Target, the DUF6318 domain-containing protein of Isoptericola jiangsuensis: MPHPRAALAAVLIVLFTAACTPDDPPSASATPVAEPVATSSPTGPSPTSSSTAPVVVAPERPAALDDDGVEGAKAAAEYFALLDSYIMKTNDTAVYESMSHKACGTCEARLDQARTIAQNGDTFMGGEKTVRVVHAYLQDEPTGIWPLDVEVTTDDVWITDDQGTEVAAFDRVTYVSHYELALSNGSWVVVGISDLESD

Starting design, a 75-residue minibinder: ERYVKRIRRRDGSIIIIFINIDGDRVVIDIYDETRDEWLQTMRMTRDWFEDFIRFGGMIPDDFRFFRDLYNERRQ

The predicted pose of the binder on its target:
């Protein structure tokens, strides 16, 4: 029974629509796989037909991640949220994992989900995210944590198995989740994502 | 084969999660009781649901109740 979508976060939005992201993996010393021969055009033409398949593009690392204050925290949360759909589609989890603090249970759950989707040969489609930090709280001085409220809208999701049969579908949803960002050795990490109070 | 859990969110709002399992089909409906509106519907196969519940999605505590109850009944 579909109903008008709510403007505010739902608890189950957090199960599939909340996002966590890690730092970029160190493939920088190796030319990024995208265009490792960027200094020369391919000598033989790549088959044009290879470009008929959809290409999932990784979210771009924002320059603001180099900021060590609230603007860095906001950029990290936004980037991390966008990476969630990327890992579900690609199982390219290295950046997401590097930005996931070991205390972040939600981050671990999303990583496990992405890996299981890939292990089963499932295909995750849709789920484009629109992300906005709607409130930034004062930094918690004892811990160094930057608490943020992050609004994420996730478009419809469709998931098929390796035979093309639909195995899951999620309606478009908007939610607000509480993100906790901190610097660890100069890099932003997500310490927690939550929507619930304790029982 | 129906499960219902009422959950309080951080902002004080109340949501209700309905899980209906009918053979190989699982439908999860989320209702915001505080705002009187439906938030989302998810549908999946039973196998996909078992993985979904095992990992708990974004907030493992949300679905820990359902995971425990579902596993207890299935076993």

Nothing here was measured: all structures and outcomes were predicted by computer. Edits always refer to the binder, and residues numbered above 75 belong to the target.

At the starting site, the binder's fourth strand paired through backbone hydrogen bonds with target V167, A169 and D171. Its first helix lay against target F170 and the helix bearing D112, Q113 and T116. Its first strand and the following loop reached target residues 194–197, and there were scattered contacts with the target's N-terminal segment.

## Mutant 1

In F55H+M58P+I59D, helix residue F55 had packed against target D112, Q113 and T116. In the next loop, M58 had contacted target V14 and R110 and made a backbone hydrogen bond to T106, while I59 had only grazed the target. Against the starting design, the predicted binding outcome was a loss.

The binder shifted, H55 kept only faint contacts, and P58 and D59 had no lasting ones. Replacing three hydrophobic side chains at once probably cost too much packing.

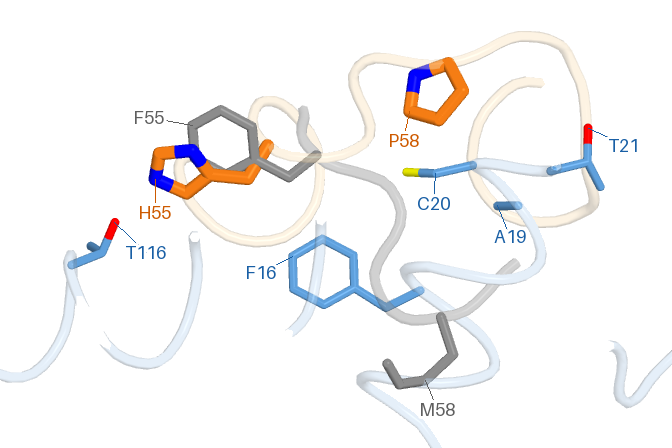
M58P and F55H near target F16, C20 and T116, with the old binder overlaid on the new pose; old side chains are gray, new ones orange and target residues blue. The close-ups each come from a single predicted structure, whose polar contacts are dashed; the text follows the consensus of the predictions, so the two can differ.

## Mutant 2

M58L+D62H+F63R changed M58 again, along with loop residue D62, which had brushed L196, and second-helix residue F63, which had brushed target L12. The predicted call was no difference.

L58 and R63 made no stable contact, and H62 still only brushed L196. The starting contacts of M58 therefore seemed dispensable.

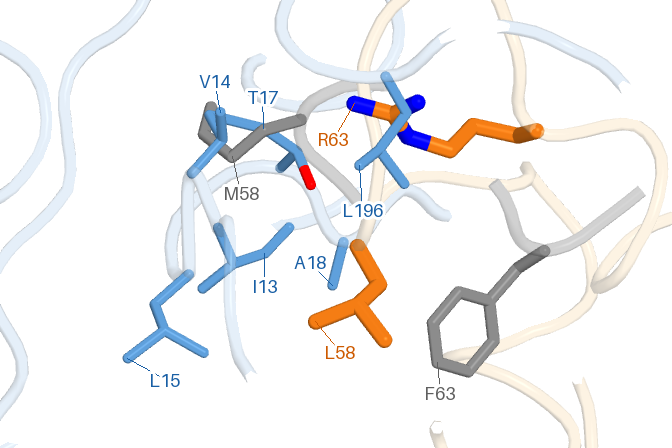
M58L and F63R near target V14, L15 and L196, with the old binder overlaid on the new pose.

## Mutant 3

D47R+D62Y replaced two aspartates: D47 in the first helix, which had no consistent target contact, and D62 at the edge of L196. The modelled interaction gained strength over the starting design, and both edits were carried forward.

In a shifted pose, R47 formed a salt bridge with D122. Y62 packed against Y175, D195 and L196 and hydrogen-bonded to D195. Removing two negative charges plausibly suited this acidic surface, and the aromatic ring added packing, but neither edit was tested alone.

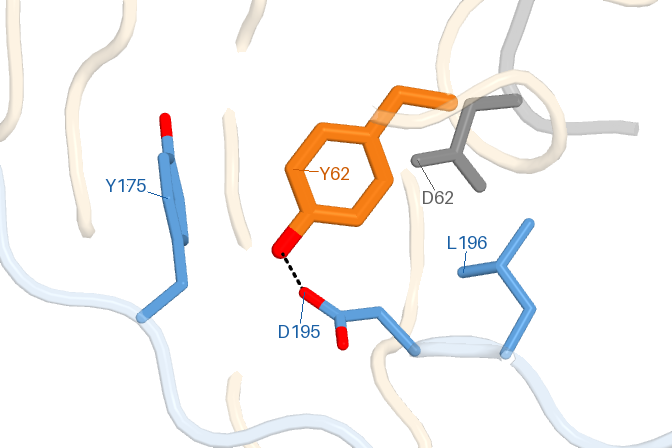
D62Y beside target Y175, D195 and L196, with the old binder overlaid on the new pose.

## Mutant 4

I30A+F52G acted on I30 in the third strand, which had lightly touched Y175, and F52 in the first helix, which had lightly touched Q113. Modelling suggested that the binder lost a great deal of affinity relative to the best design so far.

Neither new residue held a contact, and F55 came off Q113. Such small contact losses hardly explain the drop. The two large side chains may have supported the binder's own core, and glycine also tends to destabilize helices.

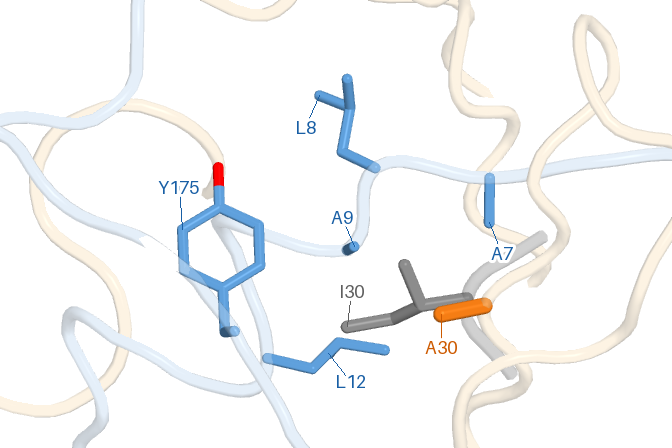
I30A near target A9, L12 and Y175.

## Mutant 5

I30L+L39T+R47K changed I30, the fourth-strand residue L39 that had skimmed R172, V173 and Y175, and the R47 that had paired with D122. Predicted affinity turned out lower.

L30 and T39 remained marginal contacts. K47 kept the charge but lost the salt bridge, and Y62 lost its hydrogen bond to D195. Those losses may have contributed, as may altered packing within the binder, but the causes could not be separated.

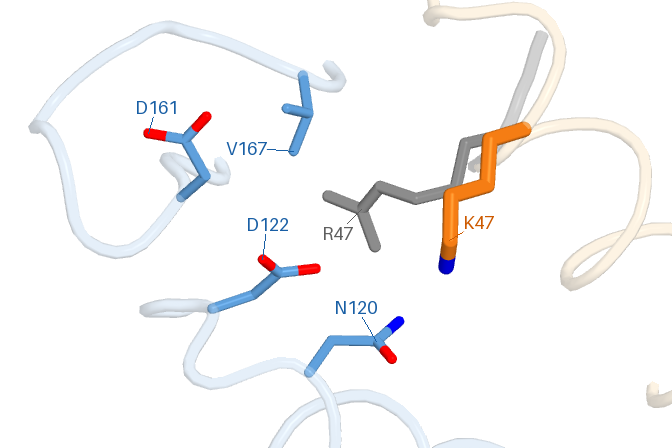
R47K near target N120, D122 and D161.

## Mutant 6

D29S+D36S removed charges from the third and fourth strands, where neither aspartate had a regular target partner. The change did not alter the binder's predicted affinity.

The serines found no partners either. Removing negative charge away from the interface apparently offered little.

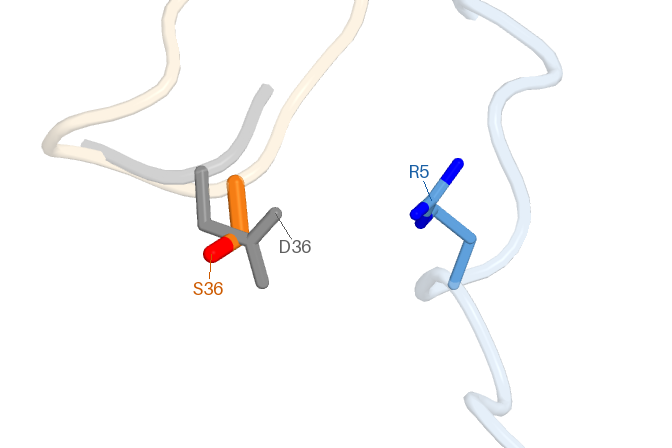
D36S near target R5.

## Mutant 7

M58N+I59Y edited the loop in which M58 now just reached R110 and I59 rested on Y175. Compared with the best design so far, the computed outcome was a wash.

N58 hydrogen-bonded to R110 and packed on F170, while Y59 stayed on Y175. The shifted binder lost contacts elsewhere, including D51 against T116, which may have cancelled the additions.

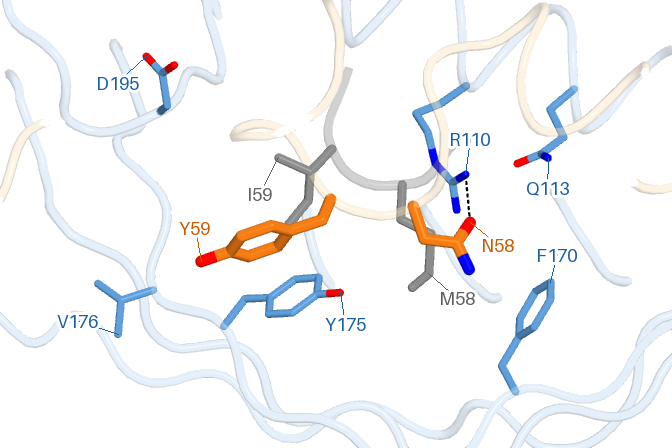
I59Y and M58N among target R110, F170 and Y175.

## Mutant 8

In D51N+F55H+Y62L, D51 had touched T116 and hydrogen-bonded to N120, F55 had covered A109, D112, Q113 and T116, and Y62 had lain against Y175, D195 and L196. The prediction came back as no difference.

N51 lost the N120 bond, H55 stayed on the target helix and hydrogen-bonded to T116, and L62 kept its packing on D195 and L196. A polar ring could evidently serve on this polar helix face, and the tyrosine's hydrogen bond to D195 looked optional.

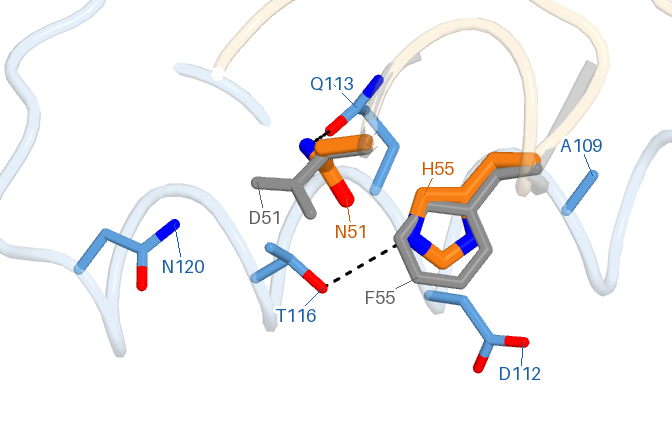
F55H and D51N against target D112, Q113, T116 and N120.

## Mutant 9

R10N+D22Q+M58F changed loop residue R10, which had packed on H178, D195 and L196 and paired its backbone with D195. D22, in the second strand, had no target partner, and M58 had grazed R110. The modelled interaction kept its strength.

F58 settled among M88, R110, Q113, F124 and F170, while N10 made only glancing contacts and Q22 none. Filling that largely hydrophobic patch may have offset the losses at position 10.

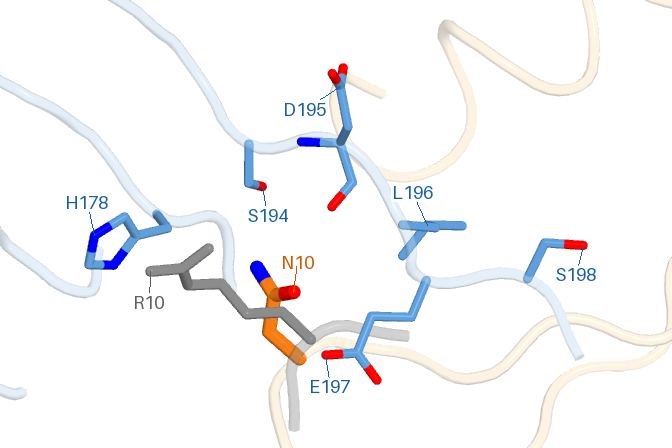
R10N near target H178, S194, D195 and E197.

## Mutant 10

R9I+R10T replaced R10 together with its first-strand neighbour R9, which had lightly contacted Y175, D195 and L196. Modelling suggested that the binder lost affinity.

I9 only skimmed D195 and E197. T10 kept the backbone bond to D195 but lacked the arginine's packing, and binder D61 lost contacts with S194 and D195. These changes did not single out a cause.

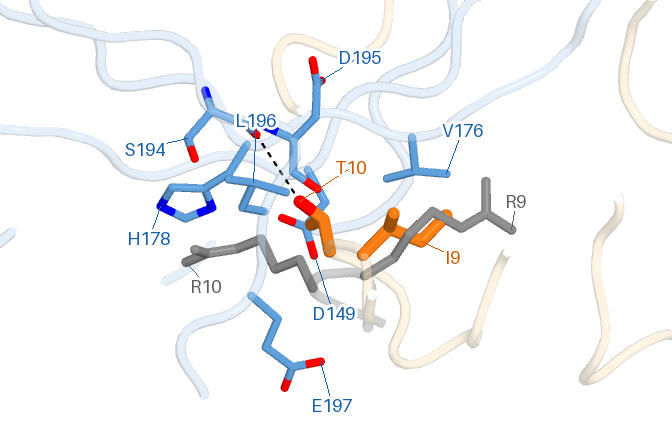
R10T and R9I near target H178, D195 and E197, with the old binder overlaid on the new pose.

## Mutant 11

R9M+T41I changed the peripheral R9 and fourth-strand T41, whose backbone had bonded to that of D171. Computed affinity was unchanged.

M9 packed on L196, and I41 preserved the backbone bond. Strand pairing uses main-chain atoms, which probably explains why another β-branched residue served equally well.

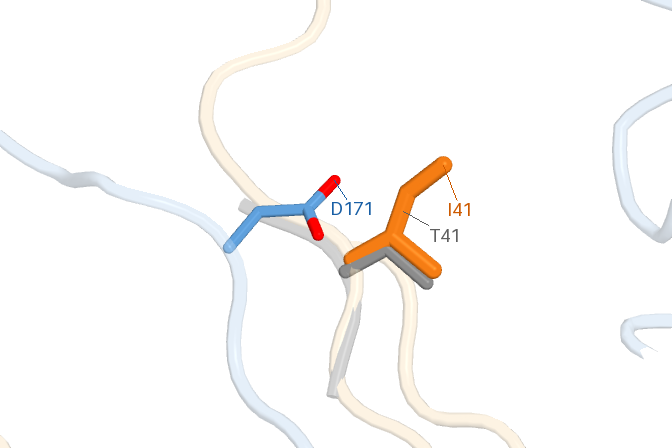
T41I beside target D171.

## Mutant 12

R43K+Y62H edited R43, backbone-paired with A169 in the fourth strand, and Y62, which had packed on Y175 and L196 and bonded to D195. These edits left predicted affinity where it was.

K43 kept the pairing. H62 retained the Y175 and L196 contacts and the D195 bond, so a smaller polar ring seemed able to do the tyrosine's job.

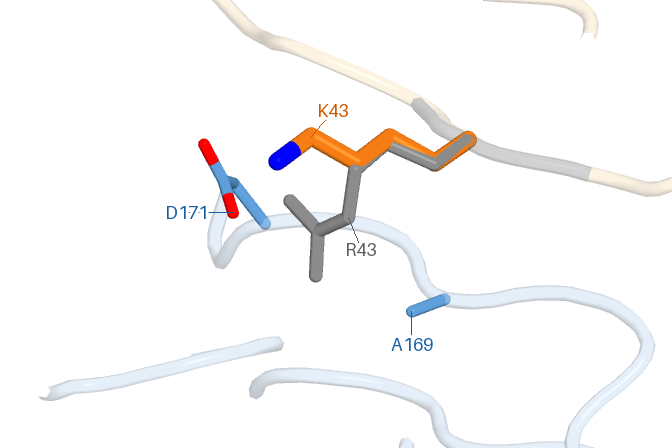
R43K beside target A169 and D171.

## Mutant 13

D29E+L39I made conservative changes at D29, which had been off the interface, and L39, which had skimmed R172, V173 and Y175. The predicted outcome, relative to the best design so far, was neither gain nor loss.

E29 stayed out of contact, I39 packed on Y175, and binder R43 gained a salt bridge with E166. These additions were apparently too peripheral to matter.

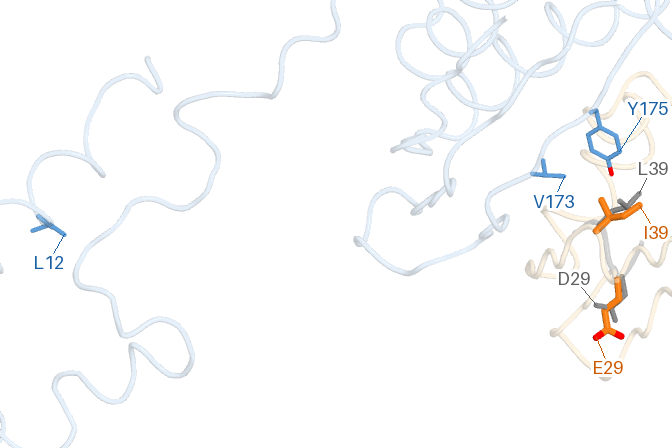
L39I and D29E, with target L12, V173 and Y175.

## Mutant 14

R43S+R47S+I59V replaced the strand-paired R43, the salt-bridging R47, and I59 on Y175. The computed call was no difference.

S43 kept the backbone bond, S47 lost contact, and V59 packed on R110 instead. The D122 salt bridge was thus dispensable here, which suggests that its loss alone did not explain mutant 5.

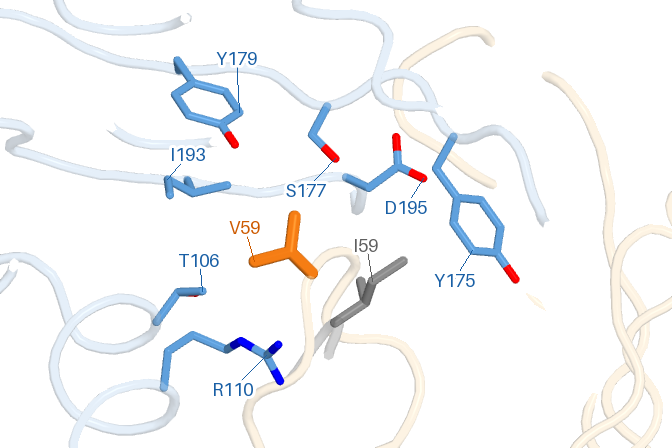
I59V among target T106, R110, Y175 and I193.

## Mutant 15

R8M+N20S changed first-strand R8, which had brushed L196, and second-strand N20, which had no lasting contact. The predicted interaction was as strong as before.

M8 brushed L196 in the same way and S20 stayed clear, consistent with both positions contributing little in this pose.

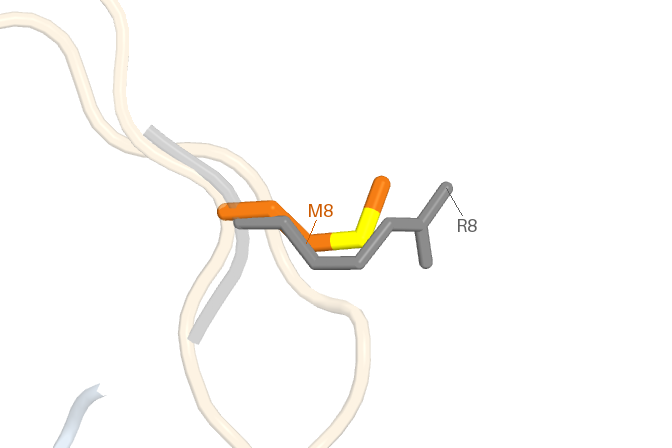
R8M, with no target residue close enough to be drawn.

## Mutant 16

R9V+R10G+R43F removed three arginines: R9 on the fringe of D195 and L196, R10 packed against them and H178, and R43 paired with A169. Modelling suggested that the binder retained its affinity.

V9 and G10 lost contact, while F43 kept the backbone bond and packed on A168. In the shifted pose, binder F52 reached F170 and P60 reached I193, perhaps compensating. Neither R9 nor R10 appeared essential, leaving mutant 10 without a simple explanation.

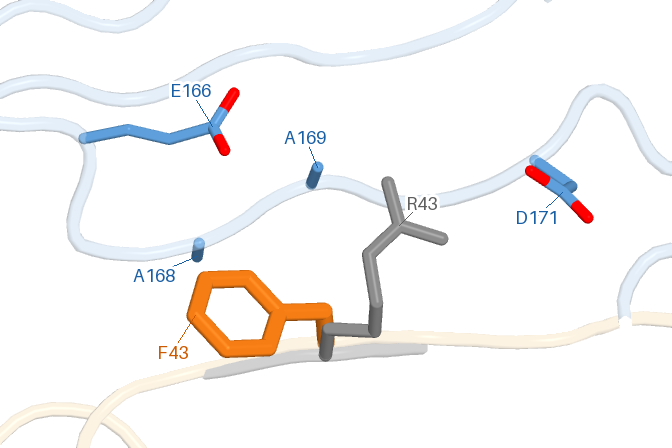
R43F beside target E166, A168 and A169.

## Mutant 17

In W48V+I59N+D61N, helix residue W48 had packed on Q113, I117, I159, V167, A168 and F170 and hydrogen-bonded to D122. I59 had rested on Y175, and loop residue D61 had touched S194 and L196 and bonded to the D195 backbone. Predicted affinity turned out higher than for the best design so far, and all three edits were kept.

V48 touched only V167, and N59 remained on Y175. N61 hydrogen-bonded to S177 and the V176 backbone and packed on D195. The binder reseated, with F52 on F170, P60 on I193 and F63 on T106, while R10 and Y62 lost their bonds to D195. The smaller valine may have allowed this fit, and a neutral amide probably suited the neighbourhood of D195 better than a carboxylate. No edit was isolated.

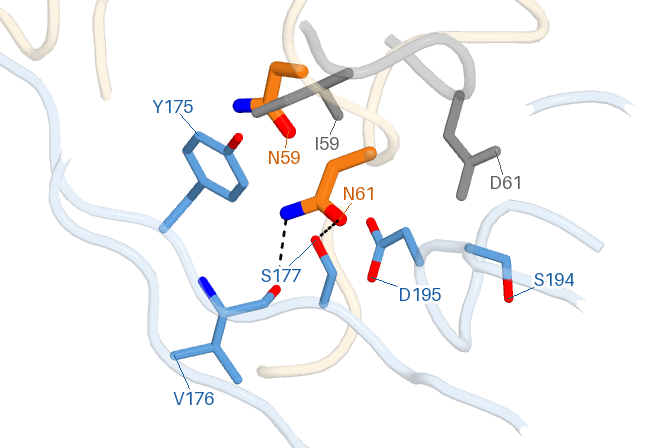
D61N and I59N near target Y175, V176, S177 and D195, with the old binder overlaid on the new pose.

## Mutant 18

R8A+G12Y+Q40A acted on this updated design. R8 had packed on E197, second-strand G12 had grazed it, and fourth-strand Q40 had bonded to the D171 backbone and packed on D171 and V173. The change sharply decreased predicted affinity.

A8 made only faint contacts, Y12 had no stable one, and A40 kept just V173. The pose moved, taking N59 and P60 off Y175. Losing the glutamine's hydrogen bond may have loosened the strand pairing, or tyrosine may have strained a backbone shape that needed glycine.

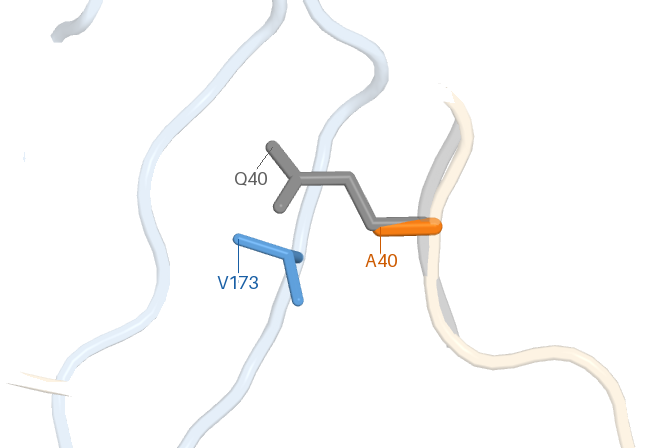
Q40A beside target V173, with the old binder overlaid on the new pose.

## What the target wants

The best design overall was mutant 17, carrying D47R+W48V+I59N+D61N+D62Y: ERYVKRIRRRDGSIIIIFINIDGDRVVIDIYDETRDEWLQTMRMTRRVFEDFIRFGGMNPNYFRFFRDLYNERRQ

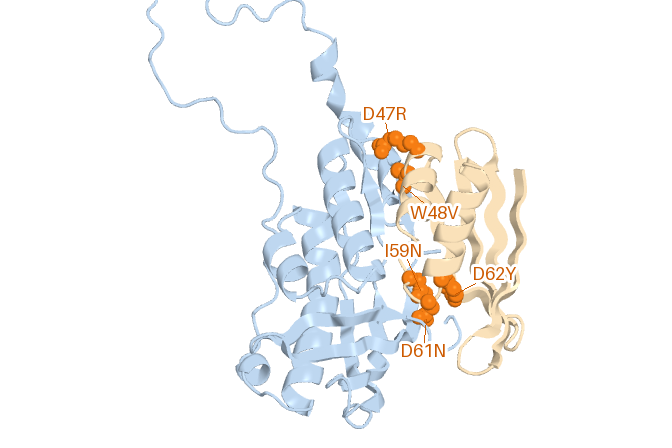
The final complex, with the target pale blue, the binder pale orange and side chains that differ from the start shown as orange spheres.

This design had a confidently predicted interface and better computed binding than the start. The predictions favored keeping the backbone pairing of binder positions 41, 43 and 45 with target D171, A169 and V167. Side chains could vary at 41 and especially at 43. Beside that strand, hydrophobic M42, M44, F52 and M58 gathered on target F170, valine sufficed at 48, and a phenylalanine or histidine ring at 55 covered the target helix.

The predictions also favored neutral residues in the binder loop facing Y175, S177, I193 and D195: asparagine at 59 and 61, proline at 60, and tyrosine at 62, where histidine and leucine had been tolerated. Arginine at 47 complemented D122 but was not essential.

The changes to avoid were all seen in combinations. The largest predicted losses came from shrinking I30 and F52 together and from replacing R8, G12 and Q40 together. Proline at 58 with aspartate at 59 was also part of a losing mutant. Extra contacts alone often brought no predicted gain, whereas both improvements replaced aspartates near the target's acidic residues and reseated the binder.